User: The target is the bacterial flagellar protein FlbD, or possibly one domain of it. Where does this nanobody sit on it?

Target: MIKLKRINGTEFLLNPDMIMQVEARPDTVITLSDETKYVVADSVDEVYDKIVQFRADILTRYRKDYKNNIAKE

Starting nanobody: QVQLVETGGGSVQAGDSLTLSCAASERTFRLLSVGWYRQVPGKEREPVAALIVSLDRTNYADSVEGRFTISRDNAKNTMYLRMSSLKPEDTAVYYCAAIFRDSSGRLYMYWGQGTQVTVSS

Co-folded model of the target and the binder:
């Protein structure tokens, strides 16, 4: 999940795997695979950076999840 | 529009190697990042490898690190996943996914249709 901010300032979480398109009109509009649209305060570049960081975090989270499982023991 | 086509899947024995390919149909969009994912039926899709083009950075899941290599060929607009020392637990449908930017700055996120990899013990 990535955290995004609506133009009214409220935050929400979105699964970036659902994202198909991100464009400025002039606010950033995120279009999902089901054609749902969100208008966000994040810039196009900020949304990209969050998607890339999320993908990197998932790969790191596999390592963190392994460490967490060891700690539970 | 842009389409991603995976090839190179198939059935192999444990210890074998395979190379998956992912070709993009559109050449005018700028590739920003690419990833390989896999899915076993009834489970969520999991990340396997990622390449961030602007940073020339690769990341791998712990379960495949040292055995799998992500790469790309700029001239062919094609991405690869070389899989060596395959194990039965690598059996899954493998998907490529890529983020492109068009000339207007719009981002597109595309997924391929998937290619089956089956590894027998």
């Amino acid at each position: 999940m990535i955290k995004l901010k609506r133009i009214n300032g409220t935050e929400f979480l979105l699964n970036p795997d659902m994202i198909m398109q991100v464009e400025a009109r002039p606010d950033t509009v995120i279009t999902l695979s089901d054609e749902t649209k969100y208008v966000v305060a994040d810039s196009v570049d900020e949304v990209y950076d969050k998607i890339v960081q999320f993908r990197a975090d998932i790969l790191t989270r596999y390592r963190k999840d392994y460490k967490n499982n060891i700690a539970k023991e | 529009q842009v389409q991603l086509v995976e090839t190179g899947g198939g059935s192999v024995q444990a210890g074998d190697s395979l190379t998956l390919s992912c070709a993009a149909s559109e050449r005018t969009f700028r590739l920003l990042s690419v990833g390989w994912y896999r899915q076993v039926p009834g489970k969520e899709r999991e990340p396997v490898a990622a390449l961030i083009v602007s940073l020339d950075r690769t990341n791998y899941a712990d379960s495949v690190e040292g055995r799998f290599t992500i790469s790309r060929d700029n001239a062919k607009n094609t991405m690869y996943l070389r899989m060596s020392s395959l194990k039965p637990e690598d059996t899954a449908v493998y998907y490529c996914a890529a983020i492109f930017r068009d000339s207007s700055g719009r981002l597109y996120m595309y997924w391929g249709q998937g290619t089956q990899v089956t590894v027998s013990s």

Model: The site combines a target strand, Met20 to Glu23, with a helical face that includes Tyr48, Val52, Arg55, Leu59 and Arg63. The binder's CDR3 pairs with the strand, while all three CDRs and the framework meet the helical face. Numbering is sequential along each chain. All structures and outcomes here are computed, so experiments might show different effects on binding.

User: What does Leu107Val do in the binder's CDR3?

Model: It is far inferior to the starting design by the score. Leu107 packs against target Val22, Val44 and Tyr48 and makes a backbone hydrogen bond with Val22. The variant has no reliable placement, so shorter reach is only a possible cause in this setting.

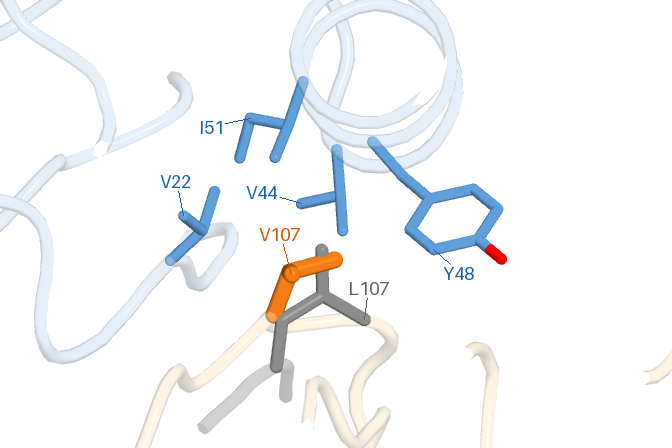
Leu107Val overlaid on the earlier pose, with the old side chain gray, the new orange, and target Val22, Val44, Tyr48 and Ile51 blue. Dashes in these pictures mark polar contacts in a single prediction; the text goes by what most predictions agree on, which may be fewer bonds.

User: What about Ala50Pro with Ile52Asn in CDR2?

Model: By the score, the pair is far inferior. Binder Ala50 grazes target Leu59 and binder Ile52 rests on target Val52, but the variant's position is uncertain. Proline may distort the backbone, or asparagine may suit the nonpolar contact poorly.

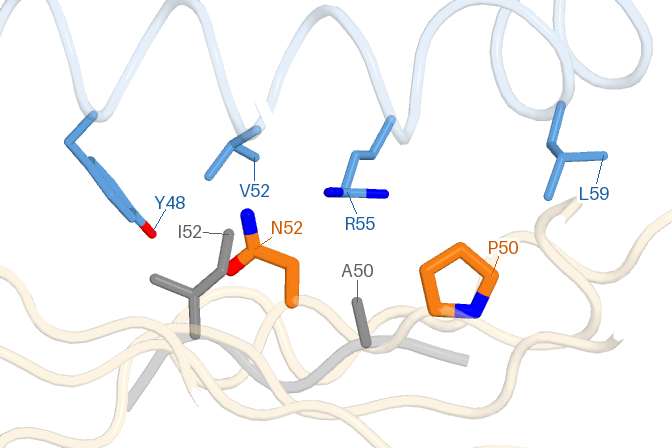
Ala50Pro and Ile52Asn near target Tyr48, Val52, Arg55 and Leu59.

User: And Leu107Gly with Tyr108Met?

Model: This variant also scores as far inferior, with no dependable pose. Glycine removes the leucine side chain, and methionine replaces the ring lying against target Gln21. Their effects cannot be separated.

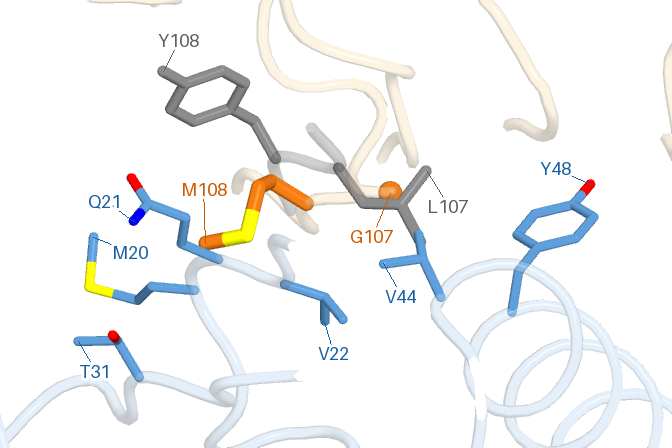
Leu107Gly and Tyr108Met overlaid on the earlier pose, near target Gln21, Val22, Val44 and Tyr48.

User: How does Gly105Pro fare in CDR3?

Model: It is inferior by the score. Glycine brushes target Val44, whereas proline brushes target Val22 and Glu23. Such faint contacts explain little, though proline may restrict the loop's shape.

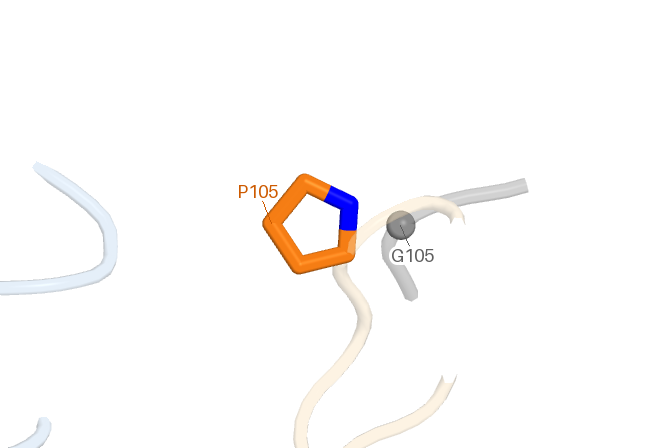
Gly105Pro, with no target residue near enough to draw.

User: What about Ile99Leu with Tyr108Phe?

Model: The score rates this CDR3 pair inferior. The two positions keep their packing on target Tyr48 and Gln21, respectively. Target Tyr48 trades its hydrogen bond with the binder's Leu32 backbone for one with binder Ser54, and binder Asp62 gains contact with target Tyr62. The trade may be unfavorable, but neither substitution is isolated.

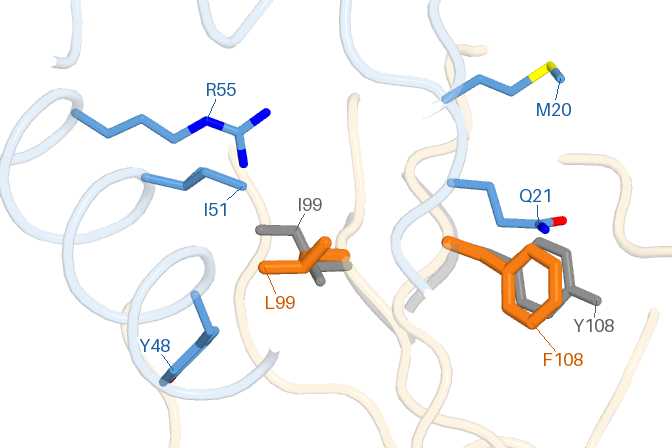
Ile99Leu and Tyr108Phe near target Gln21, Tyr48 and Ile51.

User: And Tyr108Arg alone?

Model: It scores about level and is not kept. Arginine still lies against target Gln21 and adds a hydrogen bond to it, while binder Ile52 loses its packing on target Val52. These changes may offset each other.

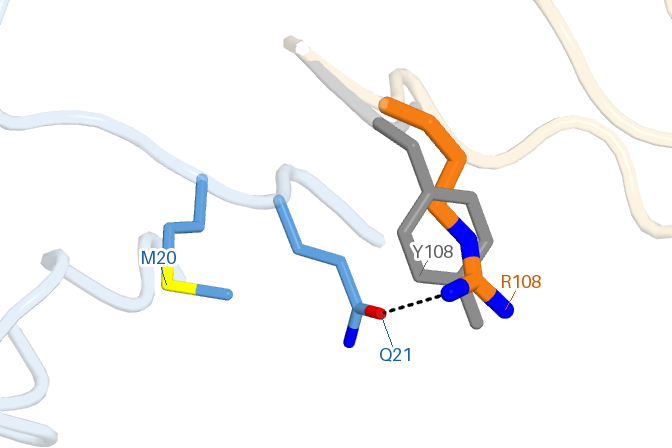
Tyr108Arg beside target Met20 and Gln21.

User: What does Leu32Pro do in CDR1?

Model: The result is far inferior by the score. Leu32 holds target Tyr48 through both packing and a backbone hydrogen bond. Proline could disturb both, although the variant cannot be placed with confidence.

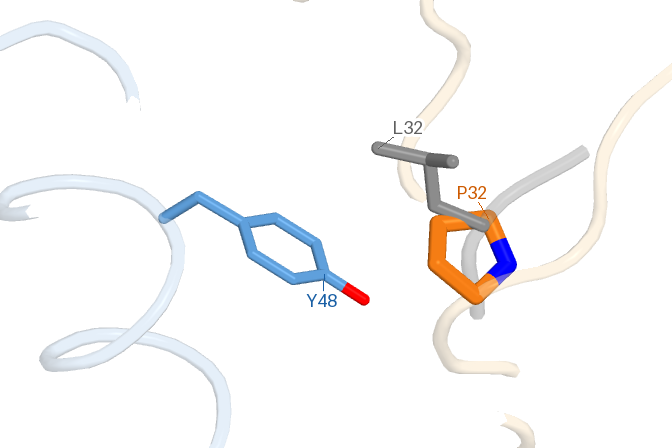
Leu32Pro beside target Tyr48.

User: How about Leu107Ala?

Model: By the score it is far inferior, and its pose is uncertain. A methyl group probably cannot fill the space leucine occupies among target Val22, Val44 and Tyr48.

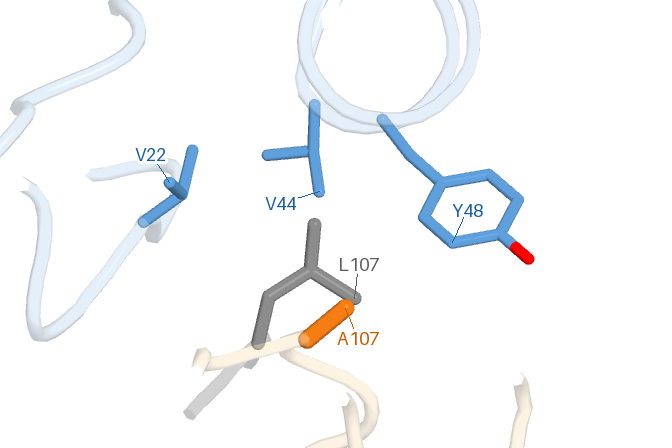
Leu107Ala overlaid on the earlier pose, with target Val22, Val44 and Tyr48.

User: And Leu107Ser?

Model: Serine too is far inferior by the score, with no trustworthy placement. Small and polar, it seems a poor replacement for leucine in that hydrophobic patch.

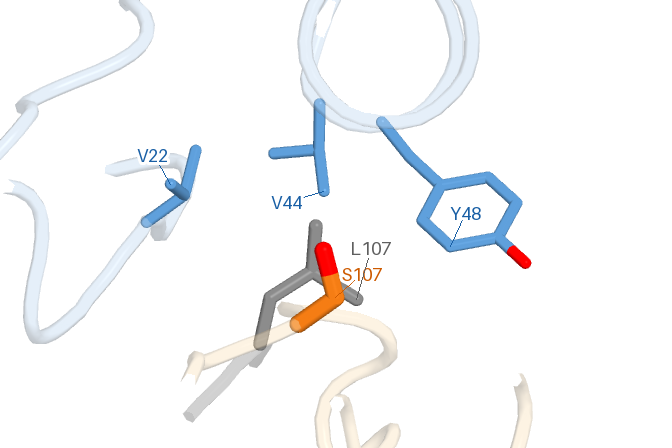
Leu107Ser overlaid on the earlier pose, with target Val22, Val44 and Tyr48.

User: What about Leu32Val with Tyr108Arg?

Model: This variant scores as far inferior and has no settled pose. Since Tyr108Arg alone is about neutral, suspicion falls on Leu32Val, whose shorter, beta-branched side chain may fit target Tyr48 poorly.

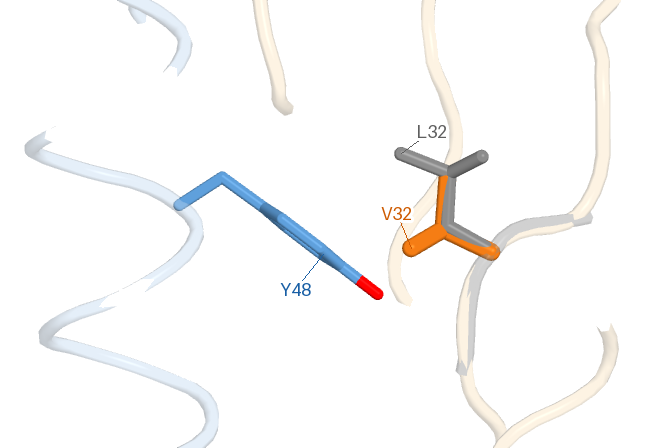
Leu32Val overlaid on the earlier pose, beside target Tyr48.

User: What does Ala97Thr do in CDR3?

Model: It is superior by the score and replaces the starting design as the running best. Both alanine and threonine only graze target Arg55, and binder Tyr37 loses its hydrogen bond to that arginine, so the contacts do not explain the gain.

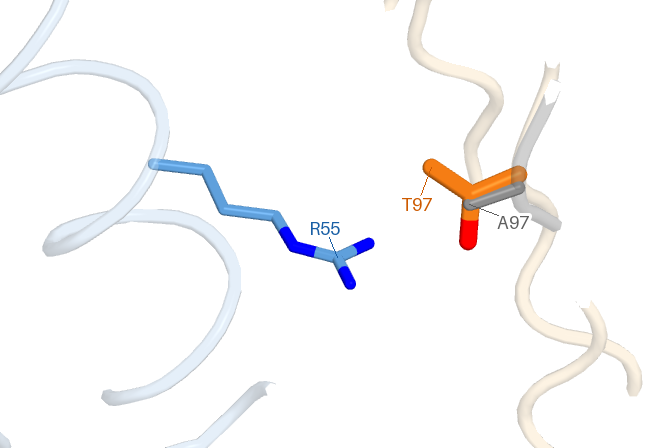
Ala97Thr beside target Arg55.

User: And Arg106Lys on top of that?

Model: The score rates it superior, so it is carried forward. Arginine packs against target Gln21 and Glu23 and forms a salt bridge with Glu23, but lies near the target's positive Arg25. Lysine keeps the packing and salt bridge, adds a hydrogen bond to Gln21 and avoids the close approach to Arg25. That may outweigh binder Ile52 losing its packing on target Val52.

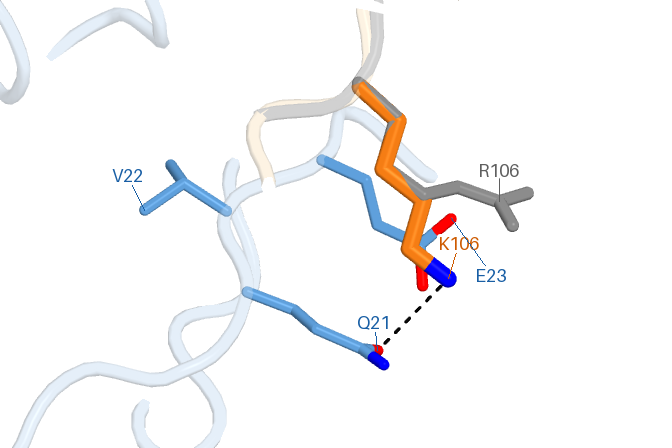
Arg106Lys beside target Gln21, Val22 and Glu23.

User: How does Thr97Gln with Met109Ile fare?

Model: Superior by the score, this variant becomes the running best. Glutamine hydrogen-bonds to target Arg55, which threonine only skims. Arg55 also gains a hydrogen bond from binder Ser33 and packing from binder Tyr37 and Ala50. Isoleucine keeps methionine's packing on target Ile19 and Met20 and the backbone bond to Met20, but loses target Ile51. The closer fit around Arg55 may be the reason, though neither substitution can take sole credit.

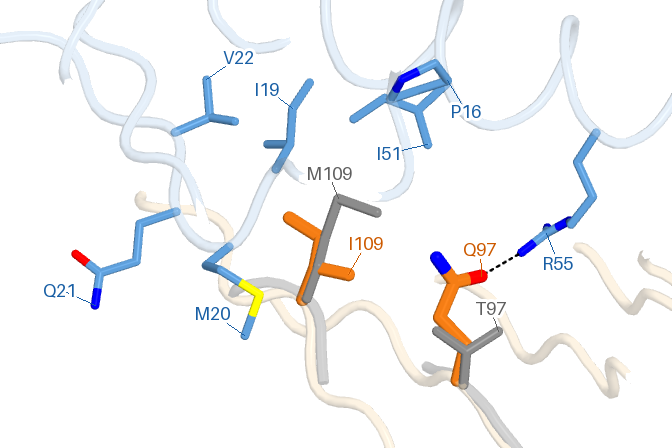
Thr97Gln and Met109Ile near target Ile19, Met20, Ile51 and Arg55.

User: What about Ile109Ala?

Model: It is inferior to the running best by the score. Alanine keeps the backbone bond and packing with target Met20 but no longer reaches target Ile19, a likely cost. Binder Tyr37 also switches from packing against target Arg55 to hydrogen bonding with it.

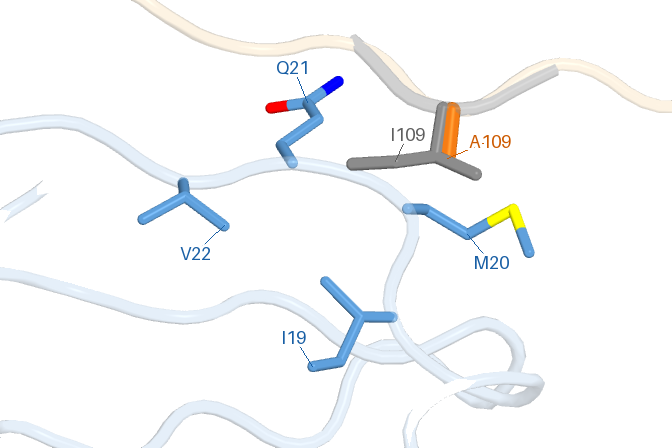
Ile109Ala beside target Ile19, Met20, Gln21 and Val22.

User: And Ile52Tyr with Leu107Ala?

Model: Together they are far inferior by the score. Tyrosine retains contact with target Val52, adds target Arg55 and hydrogen-bonds to the target's Ala56 backbone. Alanine keeps the backbone bond to target Val22 but loses the packing on Val22, Val44 and Tyr48. The earlier Leu107Ala result points to that loss, though tyrosine's own effect is unknown.

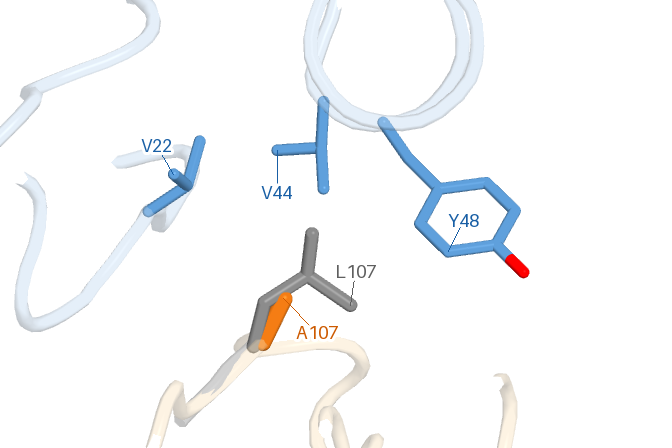
Leu107Ala with target Val22, Val44 and Tyr48.

User: What does Gly35Asn do in CDR1?

Model: It comes out inferior by the score. Either residue makes only faint contact with target Arg55. That arginine gains a hydrogen bond from binder Tyr37 but loses the bond from binder Ser33 and the packing from binder Ala50, suggesting that the added side chain unsettles its neighbors.

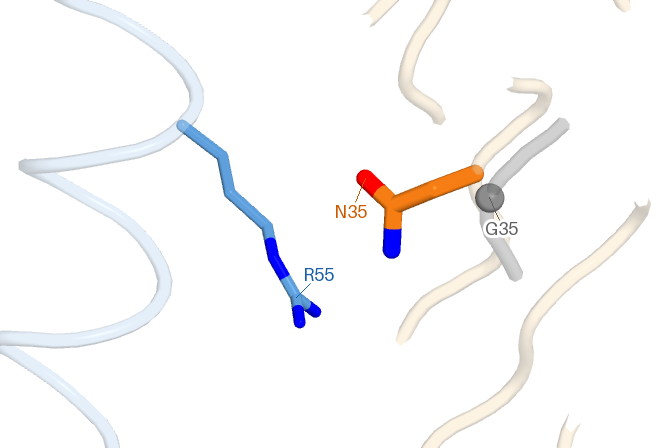
Gly35Asn beside target Arg55.

User: And Leu107Val on the running best?

Model: Here it scores about the same, and leucine stays. Valine keeps the backbone bond to target Val22 and the packing on target Val44, while losing packing on Val22 and Tyr48. Given its large cost in the starting design, the retained substitutions may make the interface more tolerant.

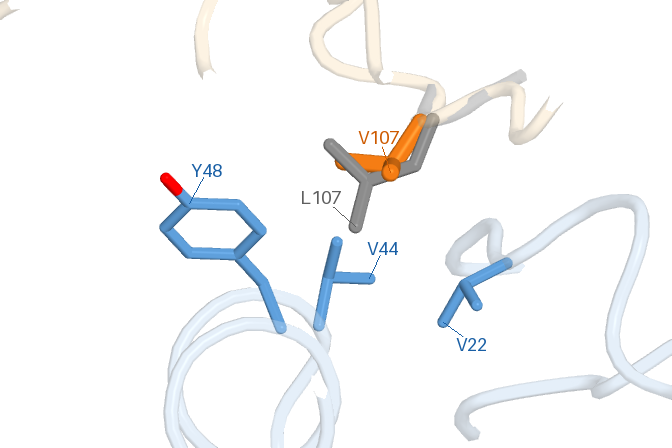
Leu107Val with target Val22, Val44 and Tyr48.

User: Which design is best overall?

Model: The one carrying Ala97Gln, Arg106Lys and Met109Ile relative to the start. It is far superior to the starting design by the score, and its interface is predicted with confidence.

Final nanobody: QVQLVETGGGSVQAGDSLTLSCAASERTFRLLSVGWYRQVPGKEREPVAALIVSLDRTNYADSVEGRFTISRDNAKNTMYLRMSSLKPEDTAVYYCQAIFRDSSGKLYIYWGQGTQVTVSS

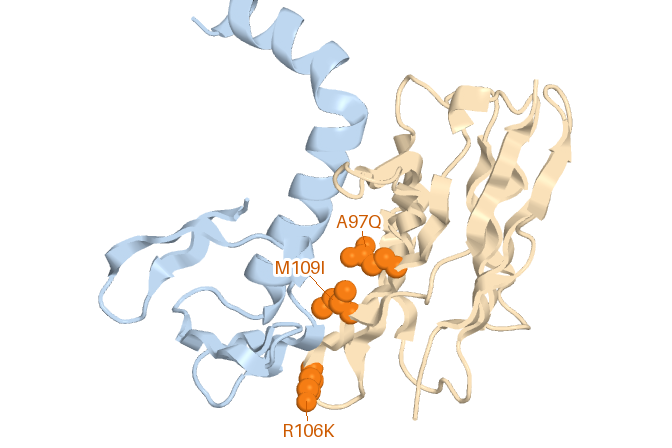
The whole final complex, with the target pale blue, the binder pale orange and the side chains that differ from the start as orange spheres.

User: What does this target want from a binder?

Model: Along the strand, the predictions favor backbone pairing from binder positions 107 and 109 to target Val22 and Met20, backed by hydrophobic side chains. Leucine suits 107, with valine tolerated only in the improved design, and 109 does best with enough bulk to reach target Ile19. Lysine at 106 suits target Gln21 and Glu23, while 108 accepts tyrosine or arginine.

On the helical face, they favor binder Leu32 and Ile99 against target Tyr48. Target Arg55 is surrounded by hydrogen bonds from binder Gln97 and Ser33 and packing from binder Tyr37, Pro47 and Ala50. Salt bridges link binder Arg101 to target Asp45, and binder Asp62 and Glu65 to target Arg63, though no variant tests them.

The predictions disfavor very small residues at binder 107 or 109, proline at 32 or 105, asparagine at 35 and probably valine at 32, as well as Ala50Pro combined with Ile52Asn and Ile99Leu combined with Tyr108Phe.